The target is an ADP-ribosyl-(dinitrogen reductase) hydrolase from Xanthomonadales, or possibly one domain of it. Its binding site spans a helix, strands and neighboring loops.

Target sequence: MIIPEPILAKIGTASHGNVSRREVEECFFNNAGRYATDTRPEHRSHGGSPTYWFVAETNHRRLLKIMFVRDGQDIHLKSAYPAAVHVAELFNRKTK

Starting binder, a 126-residue nanobody: QVQLQESGGGLVQAGGSLRLSCAASGNIFNIYETGWYRQAPGKERELVASIRVLGITKYADSVKGRFTISRDNAKNTVYLQMNSLKPEDTAVYYCAAEKNVDPQIPRSKTPVFDYWGQGTQVTVSS

Predicted complex (target, then binder):
């Protein structure tokens, strides 16, 4: 997993919920490989790749929404921020 | 602001089954974790099982493989299916809930249950 420096700086701000690299890593580890696809054209990354997303917990039961894209075998983080309970419920409905 | 109502307790023979229900009402929008505790006479209250909004469950070692916690979001109800009941399972069973009031604040590794039901008696005869 690759976290670009500008992304890391952005998610670590108070306005984005003070999300650390460690918390993102915990969420990827704690997420049992389930993720949803955002297929809307206005939400596609540069180059037309879909954005994938999931909701998972950190090791301190903090709910985060994680958004990423794939580039070959690599995962590139696009965003991470705290998730409300209803966002976690939506994720569960989309990924069964 | 959250009301929890347990039901489904009663008397059952050893080896039998019982399903407890915990219906939540009131301001239930942000309930993050719901759990079942039990307290037998002369013993401290202990966690039996819990379930979080993402479906993550925890069980006490003494009930693993026998009890199953589940949630029905449409009914705002959490269930405890208790199978292969033993006399040692005799206790008052309490439902408890924790809300996620501020998703930006880091949470603890363990839940802090702020809302409790009145309890339902489970008696397992041998």
């Amino acid at each position: 997993m690759i976290i670009p420096e500008p992304i890391l700086a952005k998610i670590g701000t108070a306005s984005h919920g003070n999300v650390s690299r460690r918390e993102v890593e915990e969420c990827f580890f704690n997420n049992a490989g389930r993720y949803a696809t955002d297929t809307r054209p206005e939400h596609r990354s540069h180059g037309g790749s879909p954005t994938y997303w999931f909701v998972a917990e950190t090791n301190h039961r903090r709910l985060l929404k994680i958004m990423f894209v794939r580039d070959g075998q690599d995962i590139h983080l696009k965003s991470a921020y705290p998730a409300a309970v209803h966002v976690a419920e939506l994720f569960n409905r989309k990924t069964k | 602001q959250v009301q929890l109502q347990e039901s489904g307790g009663g008397l059952v023979q050893a080896g039998g089954s019982l399903r407890l229900s915990c219906a939540a009402s009131g301001n239930i929008f942000n309930i993050y974790e719901t759990g079942w505790y039990r307290q037998a006479p002369g013993k401290e209250r202990e966690l039996v099982a819990s379930i979080r909004v993402l479906g993550i469950t925890k069980y006490a070692d003494s009930v693993k493989g026998r009890f199953t916690i589940s949630r029905d979001n449409a009914k705002n109800t959490v269930y405890l299916q208790m199978n292969s009941l033993k006399p040692e399972d005799t206790a008052v069973y309490y439902c408890a809930a924790e809300k996620n009031v501020d998703p930006q604040i880091p949470r603890s590794k363990t839940p802090v249950f702020d809302y409790w039901g009145q309890g339902t008696q489970v008696t397992v005869s041998s």

The site includes target strand residues V55 to E57, R61 to L63 and P82, a helical face from V85 to N92, and loops around H16, H60 and A83. Numbering is sequential along each chain, and every substitution is in the binder. All structures and binding effects here are a model's predictions, not measurements.

## Mutant 1

R52, in the binding loop CDR2, forms a salt bridge with target E57 and lies against R61. Does R52E retain less predicted affinity than the start, our current lead?

Yes, far less. No reliable pose emerges, probably because glutamate turns attraction to E57 into repulsion.

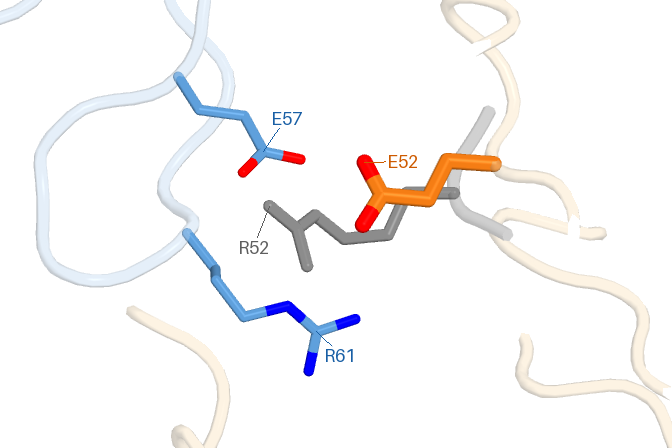
R52E beside target E57 and R61, with the old side chain gray, the new one orange and target residues blue. In every panel, a dashed line is a polar contact in that particular model; the discussion ignores those that don't recur across predictions.

## Mutant 2

L54 in CDR2 nestles among target V55, A56, L63 and A88. Is L54E harmful or helpful?

Very harmful, the model predicts. The binder cannot be placed confidently, plausibly because burying a charge in this nonpolar patch is costly.

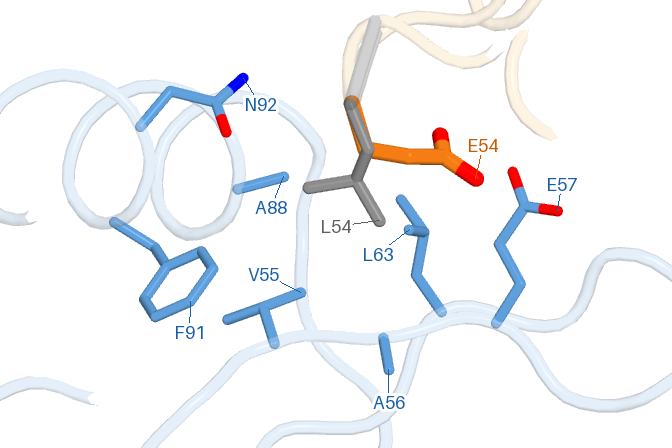
L54E laid onto the earlier pose, near target V55, A56, L63 and A88.

## Mutant 3

Assume L54R is introduced at that same patch, with P111K replacing a CDR3 proline that rests on target R61. Is binding predicted to drop?

Yes, sharply, leaving no convincing pose. Arginine may suit the patch poorly and lysine may repel R61, but their effects cannot be separated.

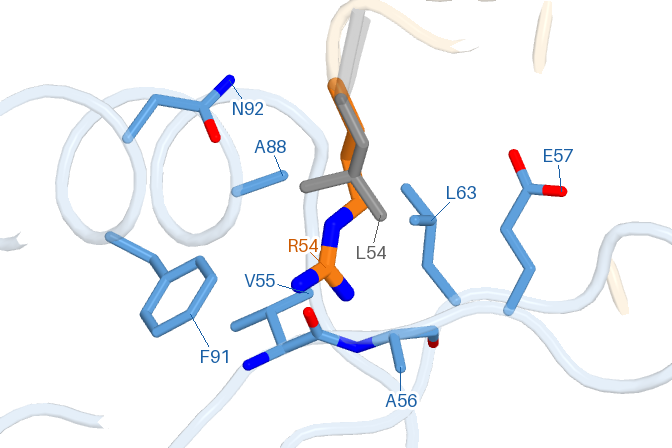
L54R laid onto the earlier pose, near target V55, A56, L63 and A88.

## Mutant 4

Y32 in CDR1 hydrogen-bonds to target E57 and the R61 backbone, and leans on R61 and L63. Does Y32F retain less predicted affinity?

No, it holds more and becomes the current lead. F32 contacts target E57, R61 and L63, although binder Q104 leaves target P82. The ring seems to be what counts; the hydroxyl's bonds may not repay the cost of shedding water.

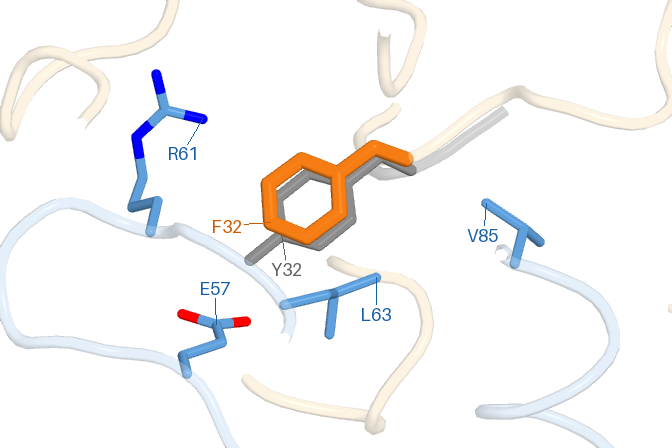
Y32F among target E57, R61, L63 and V85.

## Mutant 5

D102 in CDR3 makes no lasting target contact. Is D102F harmful or helpful?

Neither, by prediction, so the current lead stays. Phenylalanine finds no steady partner either, which likely explains the tie.

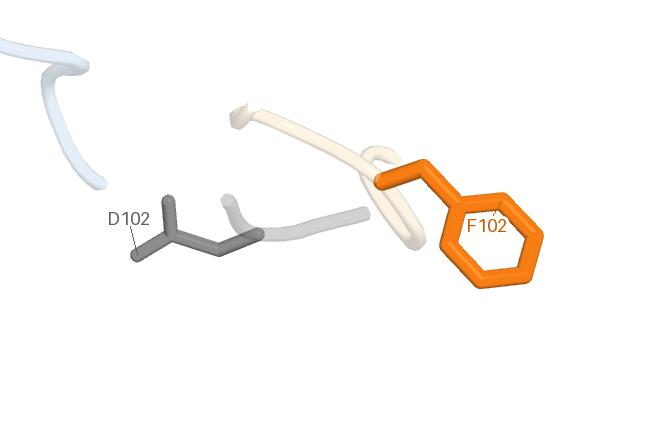
D102F, with the old binder laid onto the new pose and no target residue close enough to draw.

## Mutant 6

Binder R52 pairs with target E57. In CDR3, N100 hydrogen-bonds to the target's A83 backbone, while R107 meets target R61 and shares a backbone hydrogen bond with H60. Assume R52M, N100V and R107N are introduced. Is binding predicted to drop?

Yes, steeply, and the pose becomes uncertain. Losing the salt bridge is a plausible cause, though all three substitutions may contribute.

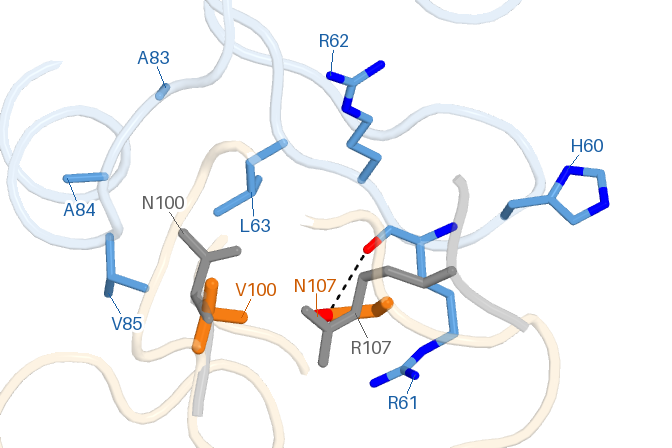
R107N and N100V near target H60, R61 and A83.

## Mutant 7

Q104 in CDR3 hydrogen-bonds through its backbone to target R62. Does Q104G retain less predicted affinity?

No, about the same, and it is not kept. Glycine only grazes target G17, N18 and R62. Binder D102 may compensate, gaining a salt bridge to target R62 and contact with P82.

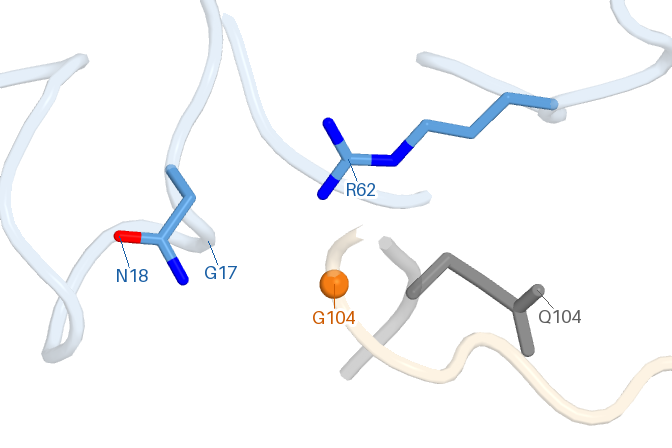
Q104G near target G17, N18 and R62.

## Mutant 8

Binder F32 and R52 both touch target E57 and R61, and the backbone of CDR3's T110 hydrogen-bonds to R61. Are F32T, R52Y and T110D together harmful or helpful?

Severely harmful, in the prediction, with no dependable pose. Removing both the ring at 32 and the charge at 52 could explain this, but neither is isolated.

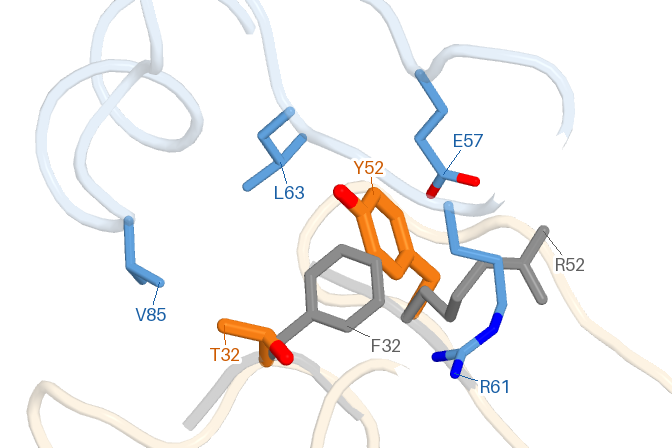
R52Y and F32T laid onto the earlier pose, near target E57, R61 and L63.

## Mutant 9

E33 in CDR1 forms a salt bridge with target R61. Assume E33W is introduced. Is binding predicted to drop?

Yes, greatly, and no trustworthy complex forms. Tryptophan cannot balance the arginine's charge, and its bulk may crowd the site.

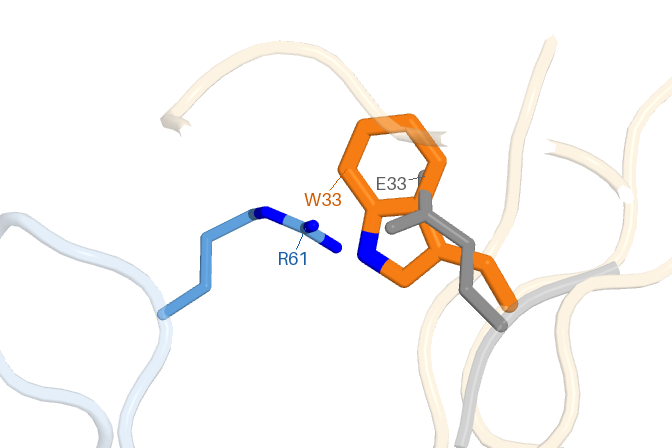
E33W beside target R61.

## Mutant 10

In CDR3, K109 rests on target H60, while the Q104 and T110 backbones hydrogen-bond to target R62 and R61, respectively. Does a mutant with Q104Y, K109P and T110R retain less predicted affinity?

No, it holds more and becomes the current lead. Y104 lies against target H16, G17 and P82, and binder P103 gains contact with target A83 and A84. P109 only brushes target R61, while R110 keeps the backbone bond. Broader packing may help, but no single substitution can take the credit.

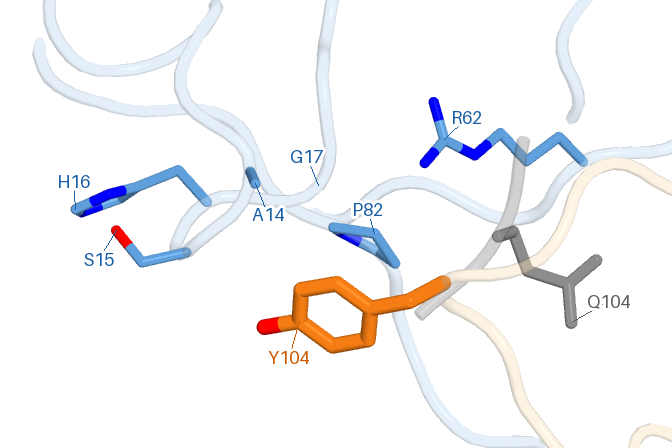
Q104Y near target H16, G17, R62 and P82.

## Mutant 11

F29 in CDR1 skims target V85, and binder P111 rests on target R61. Is F29Y with P111E harmful or helpful?

Neither, the model suggests, so both are dropped. Y29 has no steady contact and E111 hardly reaches R61. An opposite charge presumably adds little unless positioned to pair.

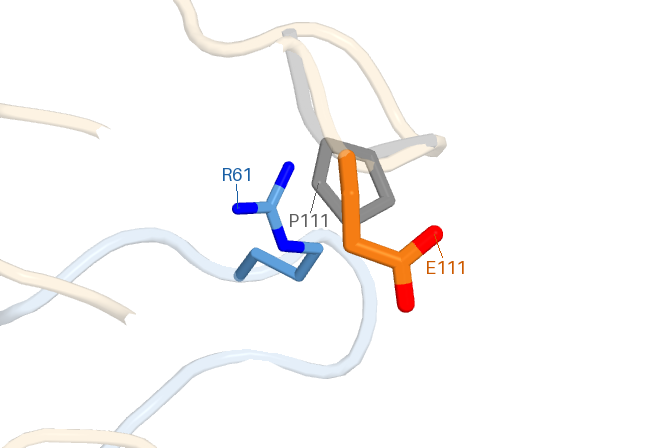
P111E beside target R61.

## Mutant 12

N30 in CDR1 grazes target V85, binder P103 covers target P82 to A84, and binder R107 lies against target R61, hydrogen-bonding to its backbone. Assume N30F, P103L and R107H are introduced. Is binding predicted to drop?

Yes, it is. F30 still only grazes V85, L103 keeps just A84, and H107 touches R61 without the hydrogen bond. Reduced packing at 103 is one possible cause.

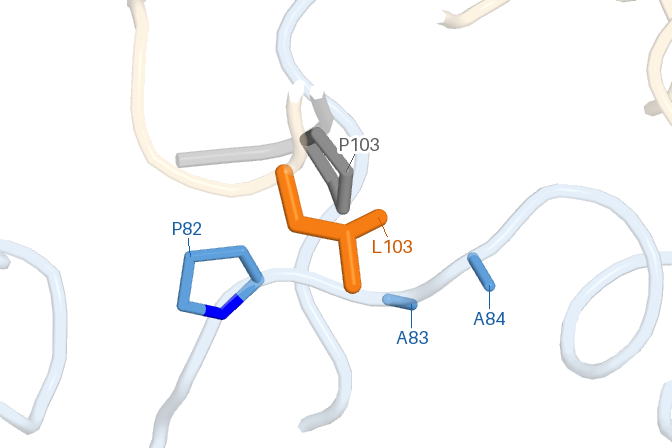
P103L beside target P82, A83 and A84.

## Mutant 13

K99 in CDR3 has no steady target contact, while R107, despite its hydrogen bond, holds a positive charge near target R61. Does K99L with R107P retain less predicted affinity?

No, it holds more and becomes the current lead. L99 also lacks steady contact, and P107 fits against target R61 and R62. Proline may relieve repulsion and stiffen the loop. However, the earlier combinations replacing R107 fare poorly, and L99 could contribute indirectly.

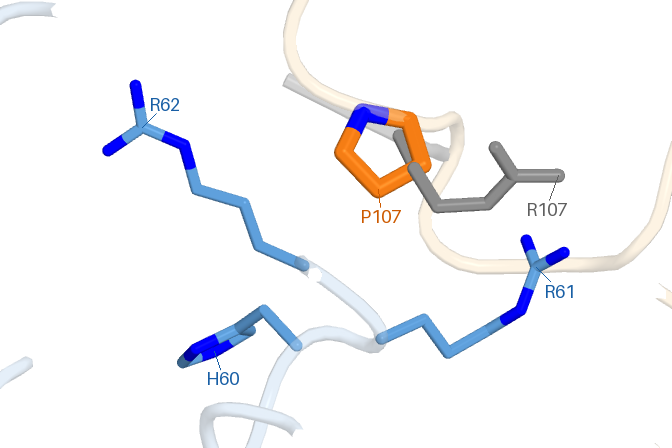
R107P near target H60, R61 and R62.

## Mutant 14

Binder L54 still occupies the target's V55, A56, L63 and A88 patch. Is L54V harmful or helpful?

Very harmful, by prediction. The binder shifts, leaving V54 in faint contact with target P41, E42 and R44. Being nonpolar seems insufficient: the patch probably needs leucine's reach and shape too.

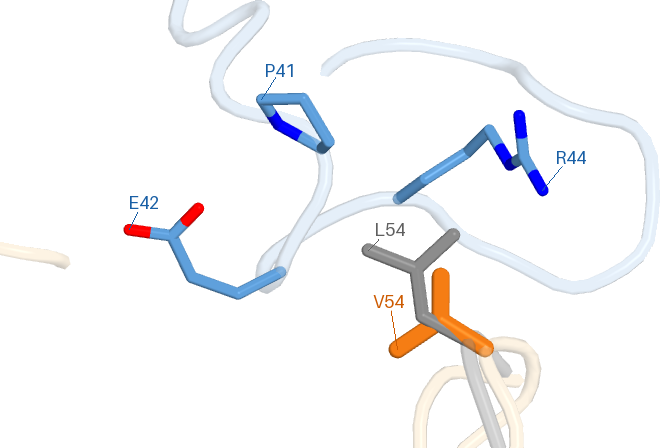
L54V near target P41, E42 and R44, with the old binder laid onto the new pose.

## Mutant 15

Binder Y104 contacts target H16, G17 and P82. Assume Y104L is introduced. Is binding predicted to drop?

No, it stays roughly level, and the current lead keeps tyrosine. Leucine touches only P82, suggesting that the ring's other contacts are dispensable.

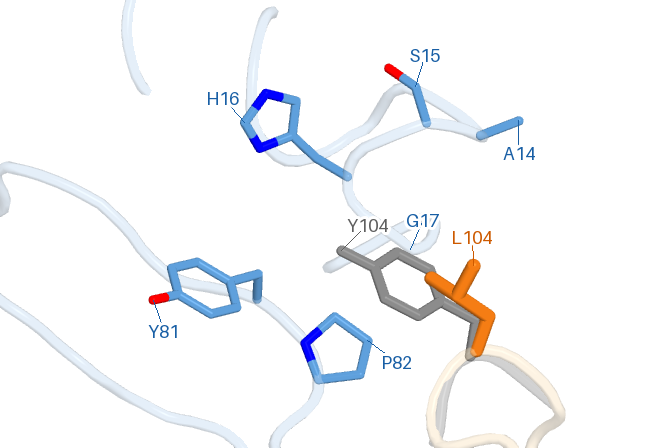
Y104L near target H16, G17 and P82.

## Mutant 16

The backbone of S108 in CDR3 hydrogen-bonds to target R61. Does S108V retain less predicted affinity?

No, about the same, and serine stays. Valine merely brushes R61, and binder R110 loses its backbone bond as well. The contacts do not explain why this costs so little.

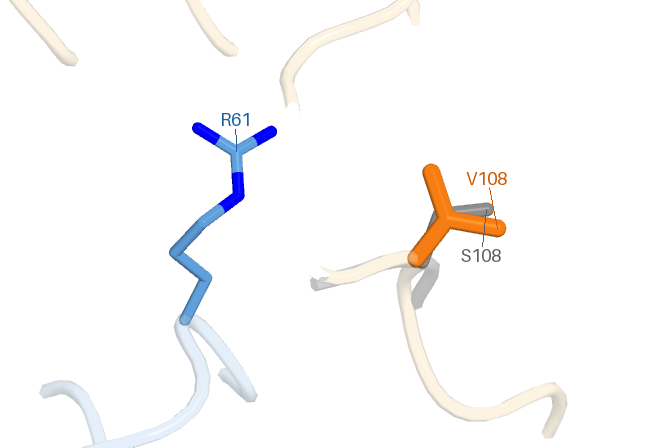
S108V beside target R61.

## Mutant 17

Binder R52 pairs with target E57, and binder P109 skims target R61. Is R52K with P109S harmful or helpful?

Harmful, the model predicts. Both new residues preserve those contacts, but binder F32, V53 and I56 lose their packing against target R61, L63 and E57, respectively. Arginine's shape may support its neighbors, though P109S could share the blame.

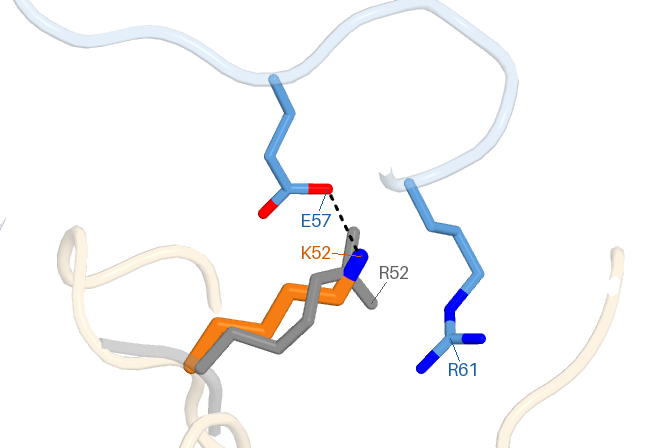
R52K beside target E57 and R61.

## Mutant 18

I31 in CDR1 lightly touches target V85. Assume I31Y is introduced. Is binding predicted to drop?

Yes, heavily. The pose shifts and Y31 finds no steady partner. Binder L54 loses target A88, framework R71 loses a salt bridge to target E89, and R110 loses its bond to target R61. Isoleucine may help shape CDR1, since its slight contact hardly explains the loss.

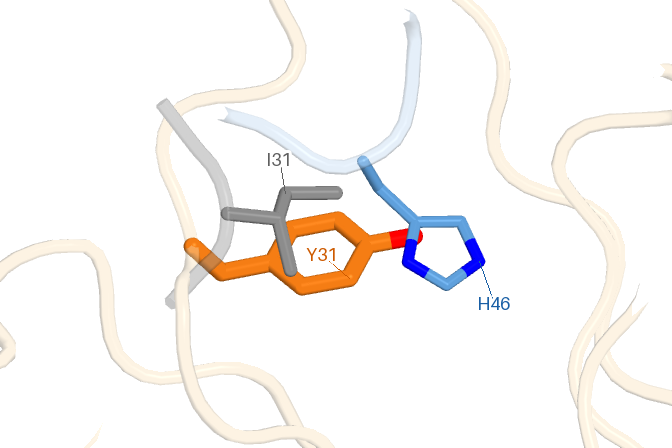
I31Y near target H46, with the old binder laid onto the new pose.

## What the target wants

The best design is mutant 13, carrying Y32F, K99L, Q104Y, R107P, K109P and T110R. It is predicted to bind far better than the start, with a confidently modelled interface.

Final sequence: QVQLQESGGGLVQAGGSLRLSCAASGNIFNIFETGWYRQAPGKERELVASIRVLGITKYADSVKGRFTISRDNAKNTVYLQMNSLKPEDTAVYYCAAELNVDPYIPPSPRPVFDYWGQGTQVTVSS

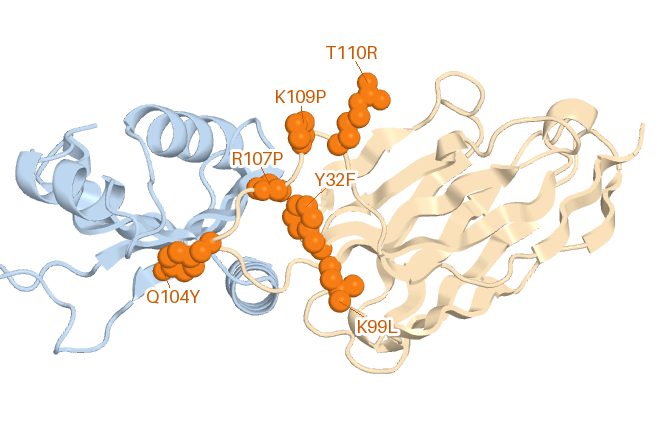
The final complex, with the target pale blue, the binder pale orange and side chains that differ from the start as orange spheres.

The predictions favor a binder that matches the target's charges: R52 for target E57, E33 and E98 for target R61, and R71, beside hydrogen-bonding N73, for target E89. They also favor closely fitted nonpolar groups, with F32 against target R61 and L63, V53 along the helix and leucine at 54 in the hydrophobic patch.

In CDR3, the favored design sets prolines 103 and 107 against the target and offers backbone hydrogen bonds to target R61, while positions 102, 104, 108 and 111 tolerate some change. The predictions argue against charging or shortening L54, replacing R52, or putting a bulky aromatic at 31 or 33.